The binder covers a mostly helical surface of the phage gp6-like head-tail connector protein from Enterobacterales, where nonpolar side chains lie among several arginines. Every structure and binding outcome described here is a computational prediction, not a measurement.

Target sequence: MTDFVTLKEVKDHLRRYIDEENDWLEDTISDASATVLDYVKGHRDEFIDEKGELIEGAALRRVRRGTLALIAVLDRIRAGEDKTAFPDGDLPFSVKAILRTLHVPTII

Starting binder, a 70-residue minibinder: SRALRNLIEANVDALVMGYDEFDSREEVKEAFRRAMRELGVPEEEIERYERVIDREIEEIERRRRRRRSQ

Modelled complex:
Amino acid sequence: MTDFVTLKEVKDHLRRYIDEENDWLEDTISDASATVLDYVKGHRDEFIDEKGELIEGAALRRVRRGTLALIAVLDRIRAGEDKTAFPDGDLPFSVKAILRTLHVPTII
Amino acid sequence: SRALRNLIEANVDALVMGYDEFDSREEVKEAFRRAMRELGVPEEEIERYERVIDREIEEIERRRRRRRSQ
Repeated sequence: MTDFVTLKEVKDHLRRYIDEENDWLEDTISDASATVLDYVKGHRDEFIDEKGELIEGAALRRVRRGTLALIAVLDRIRAGEDKTAFPDGDLPFSVKAILRTLHVPTII
Repeated sequence: SRALRNLIEANVDALVMGYDEFDSREEVKEAFRRAMRELGVPEEEIERYERVIDREIEEIERRRRRRRSQ
């Protein structure tokens, strides 16, 4: 599974440097990256090459922004709610807005 | 409810954080407004959050201007 952001980037973004949370953050990075990839997979070739390596550019930058945004939402929901209060199976509307140009809508 | 409010606020912060991925502040607010109407949020509340979005983005732009002027 491809992680779009590093632990260091997430900790810098959240301004959180306590090592006790590293396991949670690493799991959350993996989960968030998988969720984002599923959402933008119609444009996968714009940011992942045939070897599975990341392609630097506007598409990857947007994917990374969306992934960081998702992690930030998950972190805040955890702090303000019990650990099971994540929204039902869908991306936060902010994350969907950030990723809008990389999403292929389902056609009726 | 408090859970819905917390979720909305987290998403507002995330939209502001992703501001550079939008063509303008108005695109950010349009995305927000559409989502709020889908959730059934009253217009008065939507307008309140839009003011928060404006303040946060203005703060970002102010900081960028100070760095350029130095």

Each variant carries substitutions in the template, meaning the best binder so far, and is compared with it.

Q: What do p.Glu9Arg and p.Met36His do to the starting binder?

A: They are expected to reduce affinity greatly. In binder helix 1, Arg9 still touches target Arg76, but like charges replace a salt bridge. In helix 2, His36 loses methionine's contact with target Phe93. Binder Asn11 and Phe32 also leave that ring, though Ala31 reaches it.

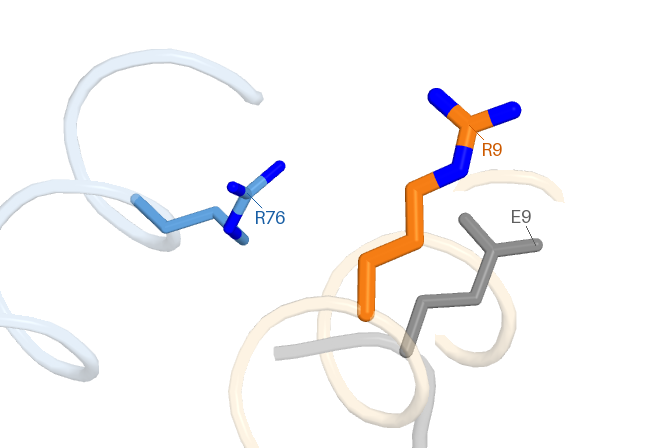
The p.Glu9Arg site beside target Arg76, with the old side chain gray, the new one orange and target residues blue. These views use one predicted model apiece and draw its polar contacts as dashes; some don't hold up in repeat predictions, and the text doesn't count them.

Q: How does p.Ala14Ile fare?

A: It is a far poorer predicted binder. Ala14, in binder helix 1, rests against target Ala69, whereas the isoleucine variant cannot be placed reliably. A bulky, branched side chain probably does not fit here.

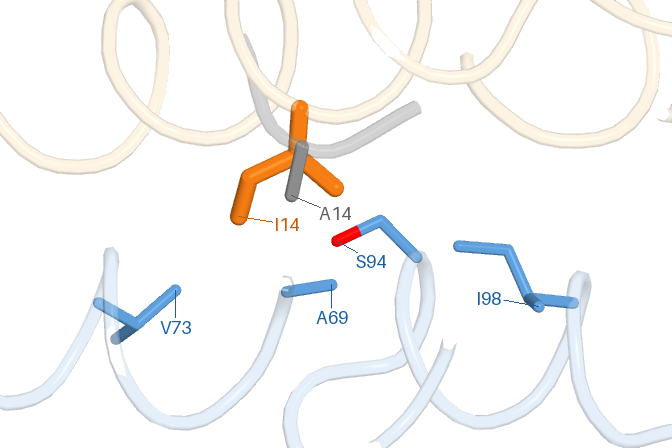
The p.Ala14Ile site with target Ala69, Val73, Ser94 and Ile98.

Q: What follows from p.Asn11His with p.Ala14Val?

A: Predicted binding is sharply reduced, and the binding position becomes uncertain. Binder Asn11 hydrogen-bonds to target Ser94 and the backbone of Phe93 and Ser94. Histidine may disrupt that geometry, or valine may crowd position 14.

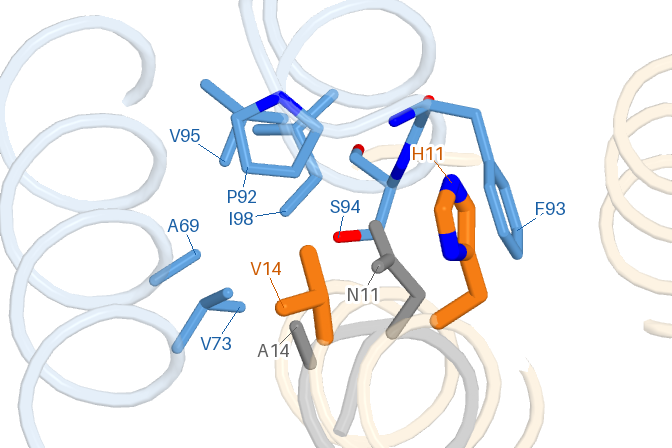
The p.Asn11His and p.Ala14Val variant laid onto the template's pose, near target Ala69, Val73, Phe93 and Ser94.

Q: And if p.Ala14Val accompanies p.Asp13Ala?

A: The pair is predicted to destabilize the complex severely, leaving no dependable arrangement. Alanine cannot make binder Asp13's salt bridge with target Arg76, and valine again adds bulk at position 14. Either could be responsible.

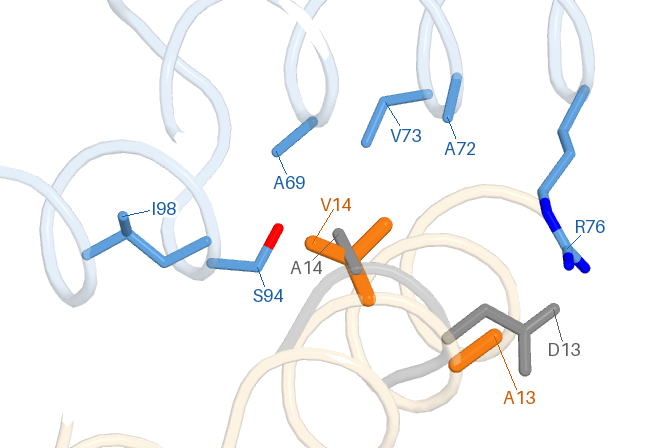
The p.Ala14Val and p.Asp13Ala sites with target Ala69, Val73 and Arg76.

Q: What is the effect of p.Glu21Lys and p.Asp23Lys?

A: This is a much poorer predicted binder, with no trustworthy placement. Binder Glu21, at the end of helix 1, forms a salt bridge with target Arg62 and lies against Arg65 and Ile98. Asp23, in the following loop, grazes target Arg100. Lysines are plausibly repelled by these arginines.

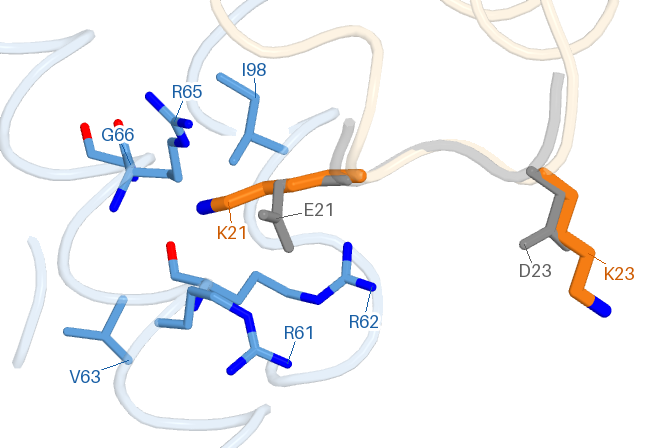
The p.Glu21Lys and p.Asp23Lys variant laid onto the template's pose, near target Arg61, Arg62, Arg65 and Ile98.

Q: What does p.Arg25Ala do?

A: It is expected to enhance affinity, and the variant becomes the template. Neither side chain at this helix 2 position has lasting contact with the target, but binder Glu21 gains a salt bridge with target Arg61. Removing positive charge may help indirectly, although the contacts do not establish the cause.

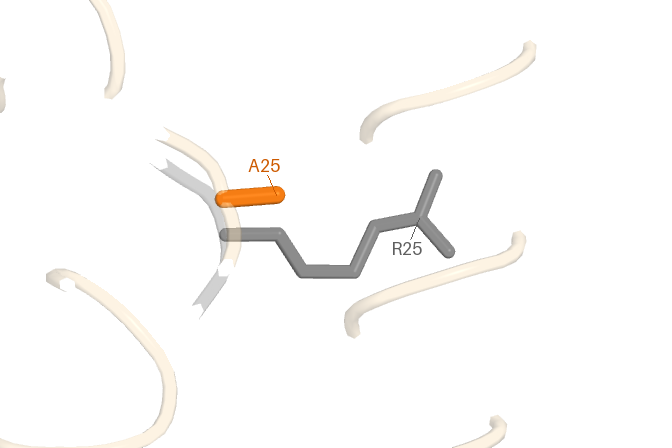
The p.Arg25Ala site, with no target residue close enough to be drawn.

Q: How do p.Ala14Val and p.Met17Leu compare with this template?

A: Predicted binding is greatly reduced. Binder Val14 reaches target Val73 and Ser94 as well as Ala69, so more contact need not mean a better fit. Binder Met17 lay against target His13, Leu68 and Ala69 and hydrogen-bonded through its backbone to Arg65, while leucine only brushes His13. Valine may be wedging helix 1 away.

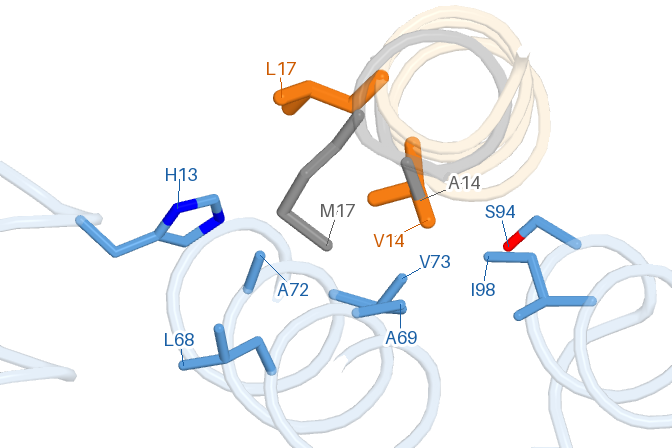
The p.Ala14Val and p.Met17Leu sites with target His13, Leu68, Ala69, Val73 and Ser94.

Q: What about p.Asn11Glu with p.Met17Glu?

A: Together they are predicted to stabilize the complex, and both are carried forward. Binder Glu11 keeps asparagine's hydrogen bonds and adds contact with target Pro92; a carboxylate suits backbone NH groups. Binder Glu17 trades methionine's contacts for a hydrogen bond to target His13. Negative charge may also complement this arginine-rich surface, but neither substitution can be credited alone.

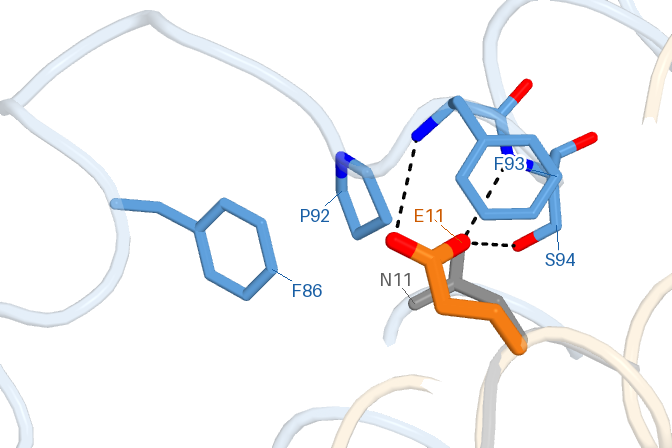
The p.Asn11Glu site with target Phe86, Pro92, Phe93 and Ser94.

Q: How does the template respond to p.Ala35Gly and p.Met36Ala?

A: Predicted binding is improved, and both join the template. These helix 2 positions previously pressed against target Phe93 and now only skim it. Binder Ile8 reaches the ring as Leu15 leaves it, and binder Asn6 gains packing and a hydrogen bond at target Arg76. The smaller residues may let helix 1 settle differently.

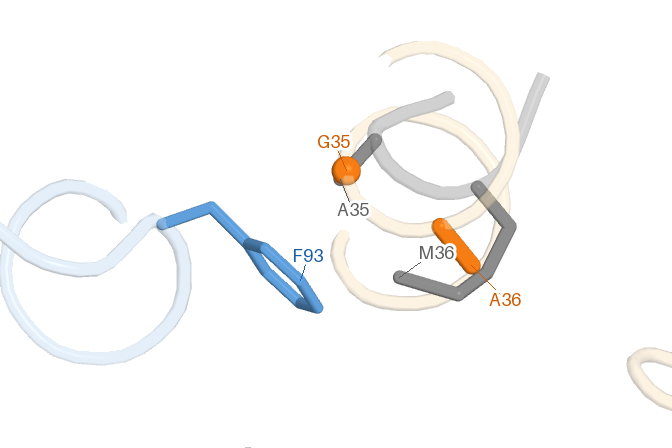
The p.Ala35Gly and p.Met36Ala sites with target Phe93.

Q: What happens with p.Phe22Gly and p.Leu39Met?

A: They are expected to reduce affinity substantially. Glycine in the binder's loop gives up Phe22's packing against target Ala97, Ile98 and Arg100, while binder Met39 touches target Phe93 as leucine did. The missing ring is the likelier cause, and new salt bridges from binder Asp23 to target Arg62 and Arg65 do not compensate.

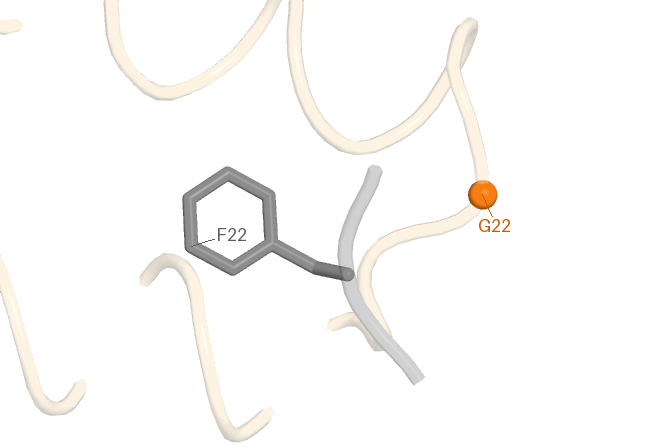
The p.Phe22Gly site, with the old binder laid onto the new pose and no target residue close enough to be drawn.

Q: What comes of p.Ala10Lys with p.Phe22Tyr?

A: The result is a far poorer predicted binder whose position is unresolved. Binder Ala10 fits against target Val73 and Arg76, where a long, positive side chain may be unwelcome. Tyrosine's hydroxyl could also disturb the packing at binder position 22.

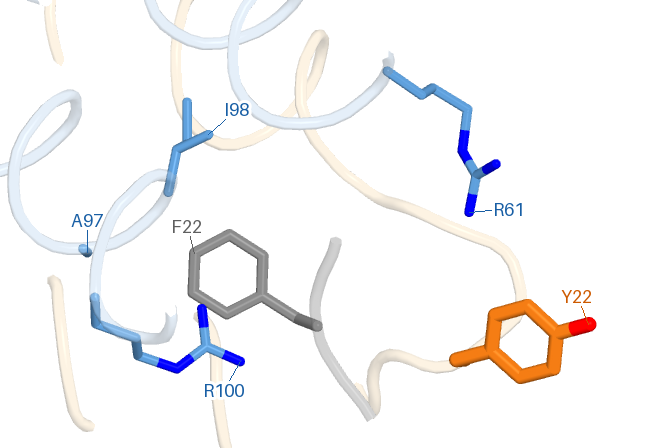
The p.Phe22Tyr site, with the variant laid onto the template's pose, near target Arg61, Ala97, Ile98 and Arg100.

Q: How do p.Leu15Met and p.Ala36Ser fare?

A: Predicted binding is reduced. In binder helix 1, Met15 keeps leucine's contact with target Ser94 and adds Ala97. Binder Ser36, like alanine, hardly meets target Phe93. The contacts do not explain the decline.

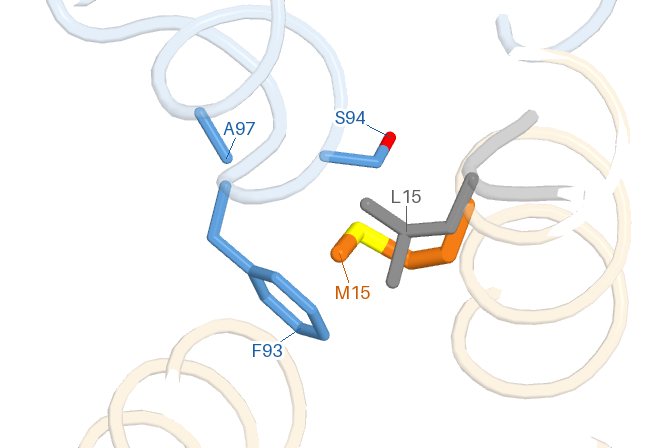
The p.Leu15Met site with target Phe93, Ser94 and Ala97.

Q: What if p.Ala10Lys is paired with p.Glu27Val?

A: A large destabilization of the complex is predicted. Binder Lys10 contacts target Ala72 and Val73 but not Arg76, which also loses its hydrogen bonds to binder Asn6 and its salt bridge to Glu9. In helix 2, valine removes Glu27's salt bridge with target Arg100. Both losses plausibly contribute.

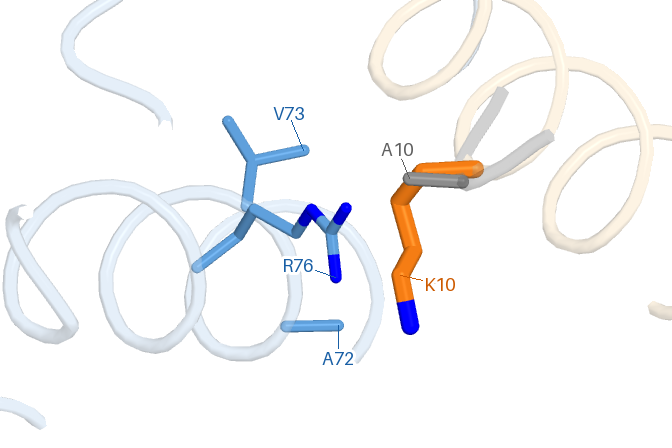
The p.Ala10Lys site with target Ala72, Val73 and Arg76.

Q: What is the effect of p.Phe32Ser?

A: Predicted binding is essentially unchanged, and the template stays. Serine in binder helix 2 gives up most of phenylalanine's contact with target Phe93, and binder Glu21 loses its salt bridge with target Arg61. Neither interaction appears essential.

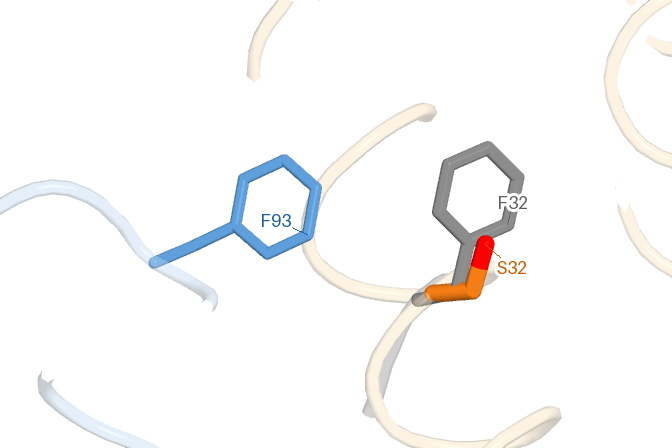
The p.Phe32Ser site with target Phe93.

Q: What do p.Leu15Gln and p.Phe32Ile do together?

A: They are expected to reduce affinity greatly, and no reliable binding mode emerges. Binder Leu15 lay against target Ser94, and Phe32 against target Phe93. Since position 32 tolerates serine, polar glutamine at 15 is the stronger suspect, though branched isoleucine is not ruled out.

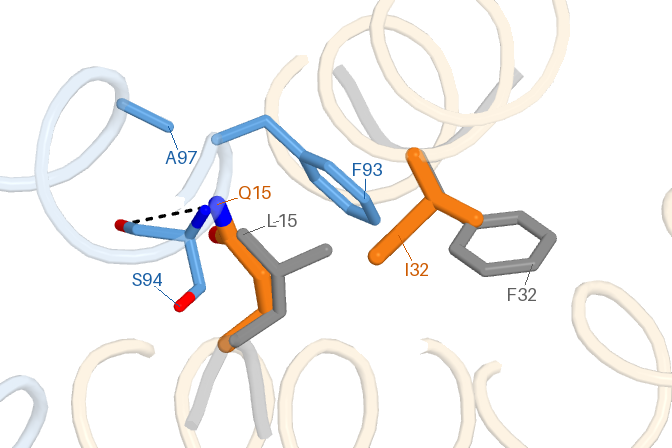
The p.Leu15Gln and p.Phe32Ile sites with target Phe93, Ser94 and Ala97.

Q: And p.Leu15Val with p.Gly35His?

A: This is a much poorer predicted binder, without a credible placement. Valine is shorter than binder Leu15 and may fit poorly against target Ser94. Histidine adds bulk where binder Gly35 just skirts target Phe93. Their effects cannot be separated.

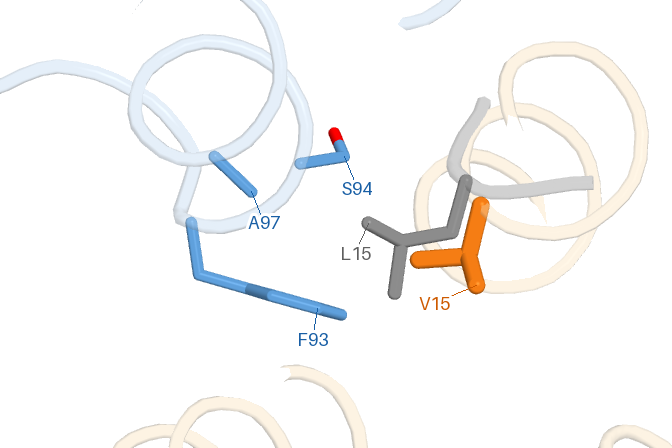
The p.Leu15Val site with target Phe93, Ser94 and Ala97.

Q: How do p.Asn6Ala and p.Phe32Leu compare with the template?

A: Predicted binding stays about the same, so neither is kept. Alanine in binder helix 1 loses Asn6's hydrogen bonds to target Arg76, while binder Leu32 maintains contact with target Phe93. A new contact between binder Leu7 and target Ile77 may offset the loss.

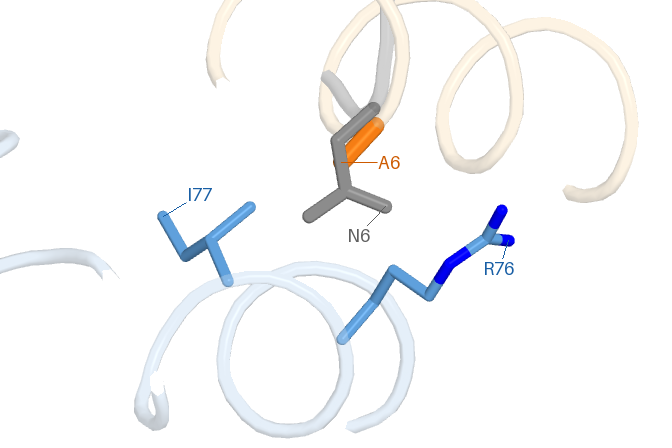
The p.Asn6Ala site with target Arg76 and Ile77.

The best design carries p.Asn11Glu, p.Met17Glu, p.Arg25Ala, p.Ala35Gly and p.Met36Ala. It is a far better predicted binder than the starting design, and its interface is modelled with confidence.

Final sequence: SRALRNLIEAEVDALVEGYDEFDSAEEVKEAFRRGARELGVPEEEIERYERVIDREIEEIERRRRRRRSQ

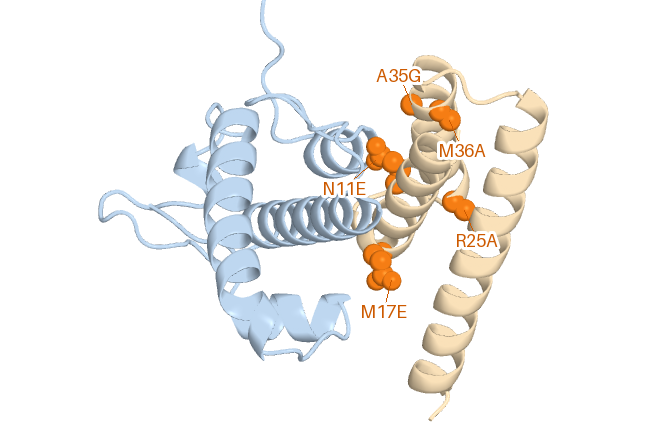
The whole final complex, with the target pale blue, the binder pale orange and side chains that differ from the start shown as orange spheres.

The predictions favor a binder that meets the target's arginines with acidic side chains: Glu9 and Asp13 at target Arg76, Glu21 at Arg61 and Arg62, and Glu27 at Arg100. They also favor binder Glu11 hydrogen-bonding at target Phe93 and Ser94, together with Glu17.

For packing, the preferred binder has alanine at 10 and 14, leucine at 15 against target Ser94, and phenylalanine at 22 against target Ala97, Ile98 and Arg100. Binder Ile8, Phe32 and Leu39 surround target Phe93, with small residues favored jointly at 35 and 36. Binder positions 6 and 32 appear more forgiving.

The predictions argue against branched bulk at binder position 14, positive charge near the target's arginines, and loss of the ring at binder position 22. Most of these preferences come from paired substitutions, so the evidence for any one position is usually indirect.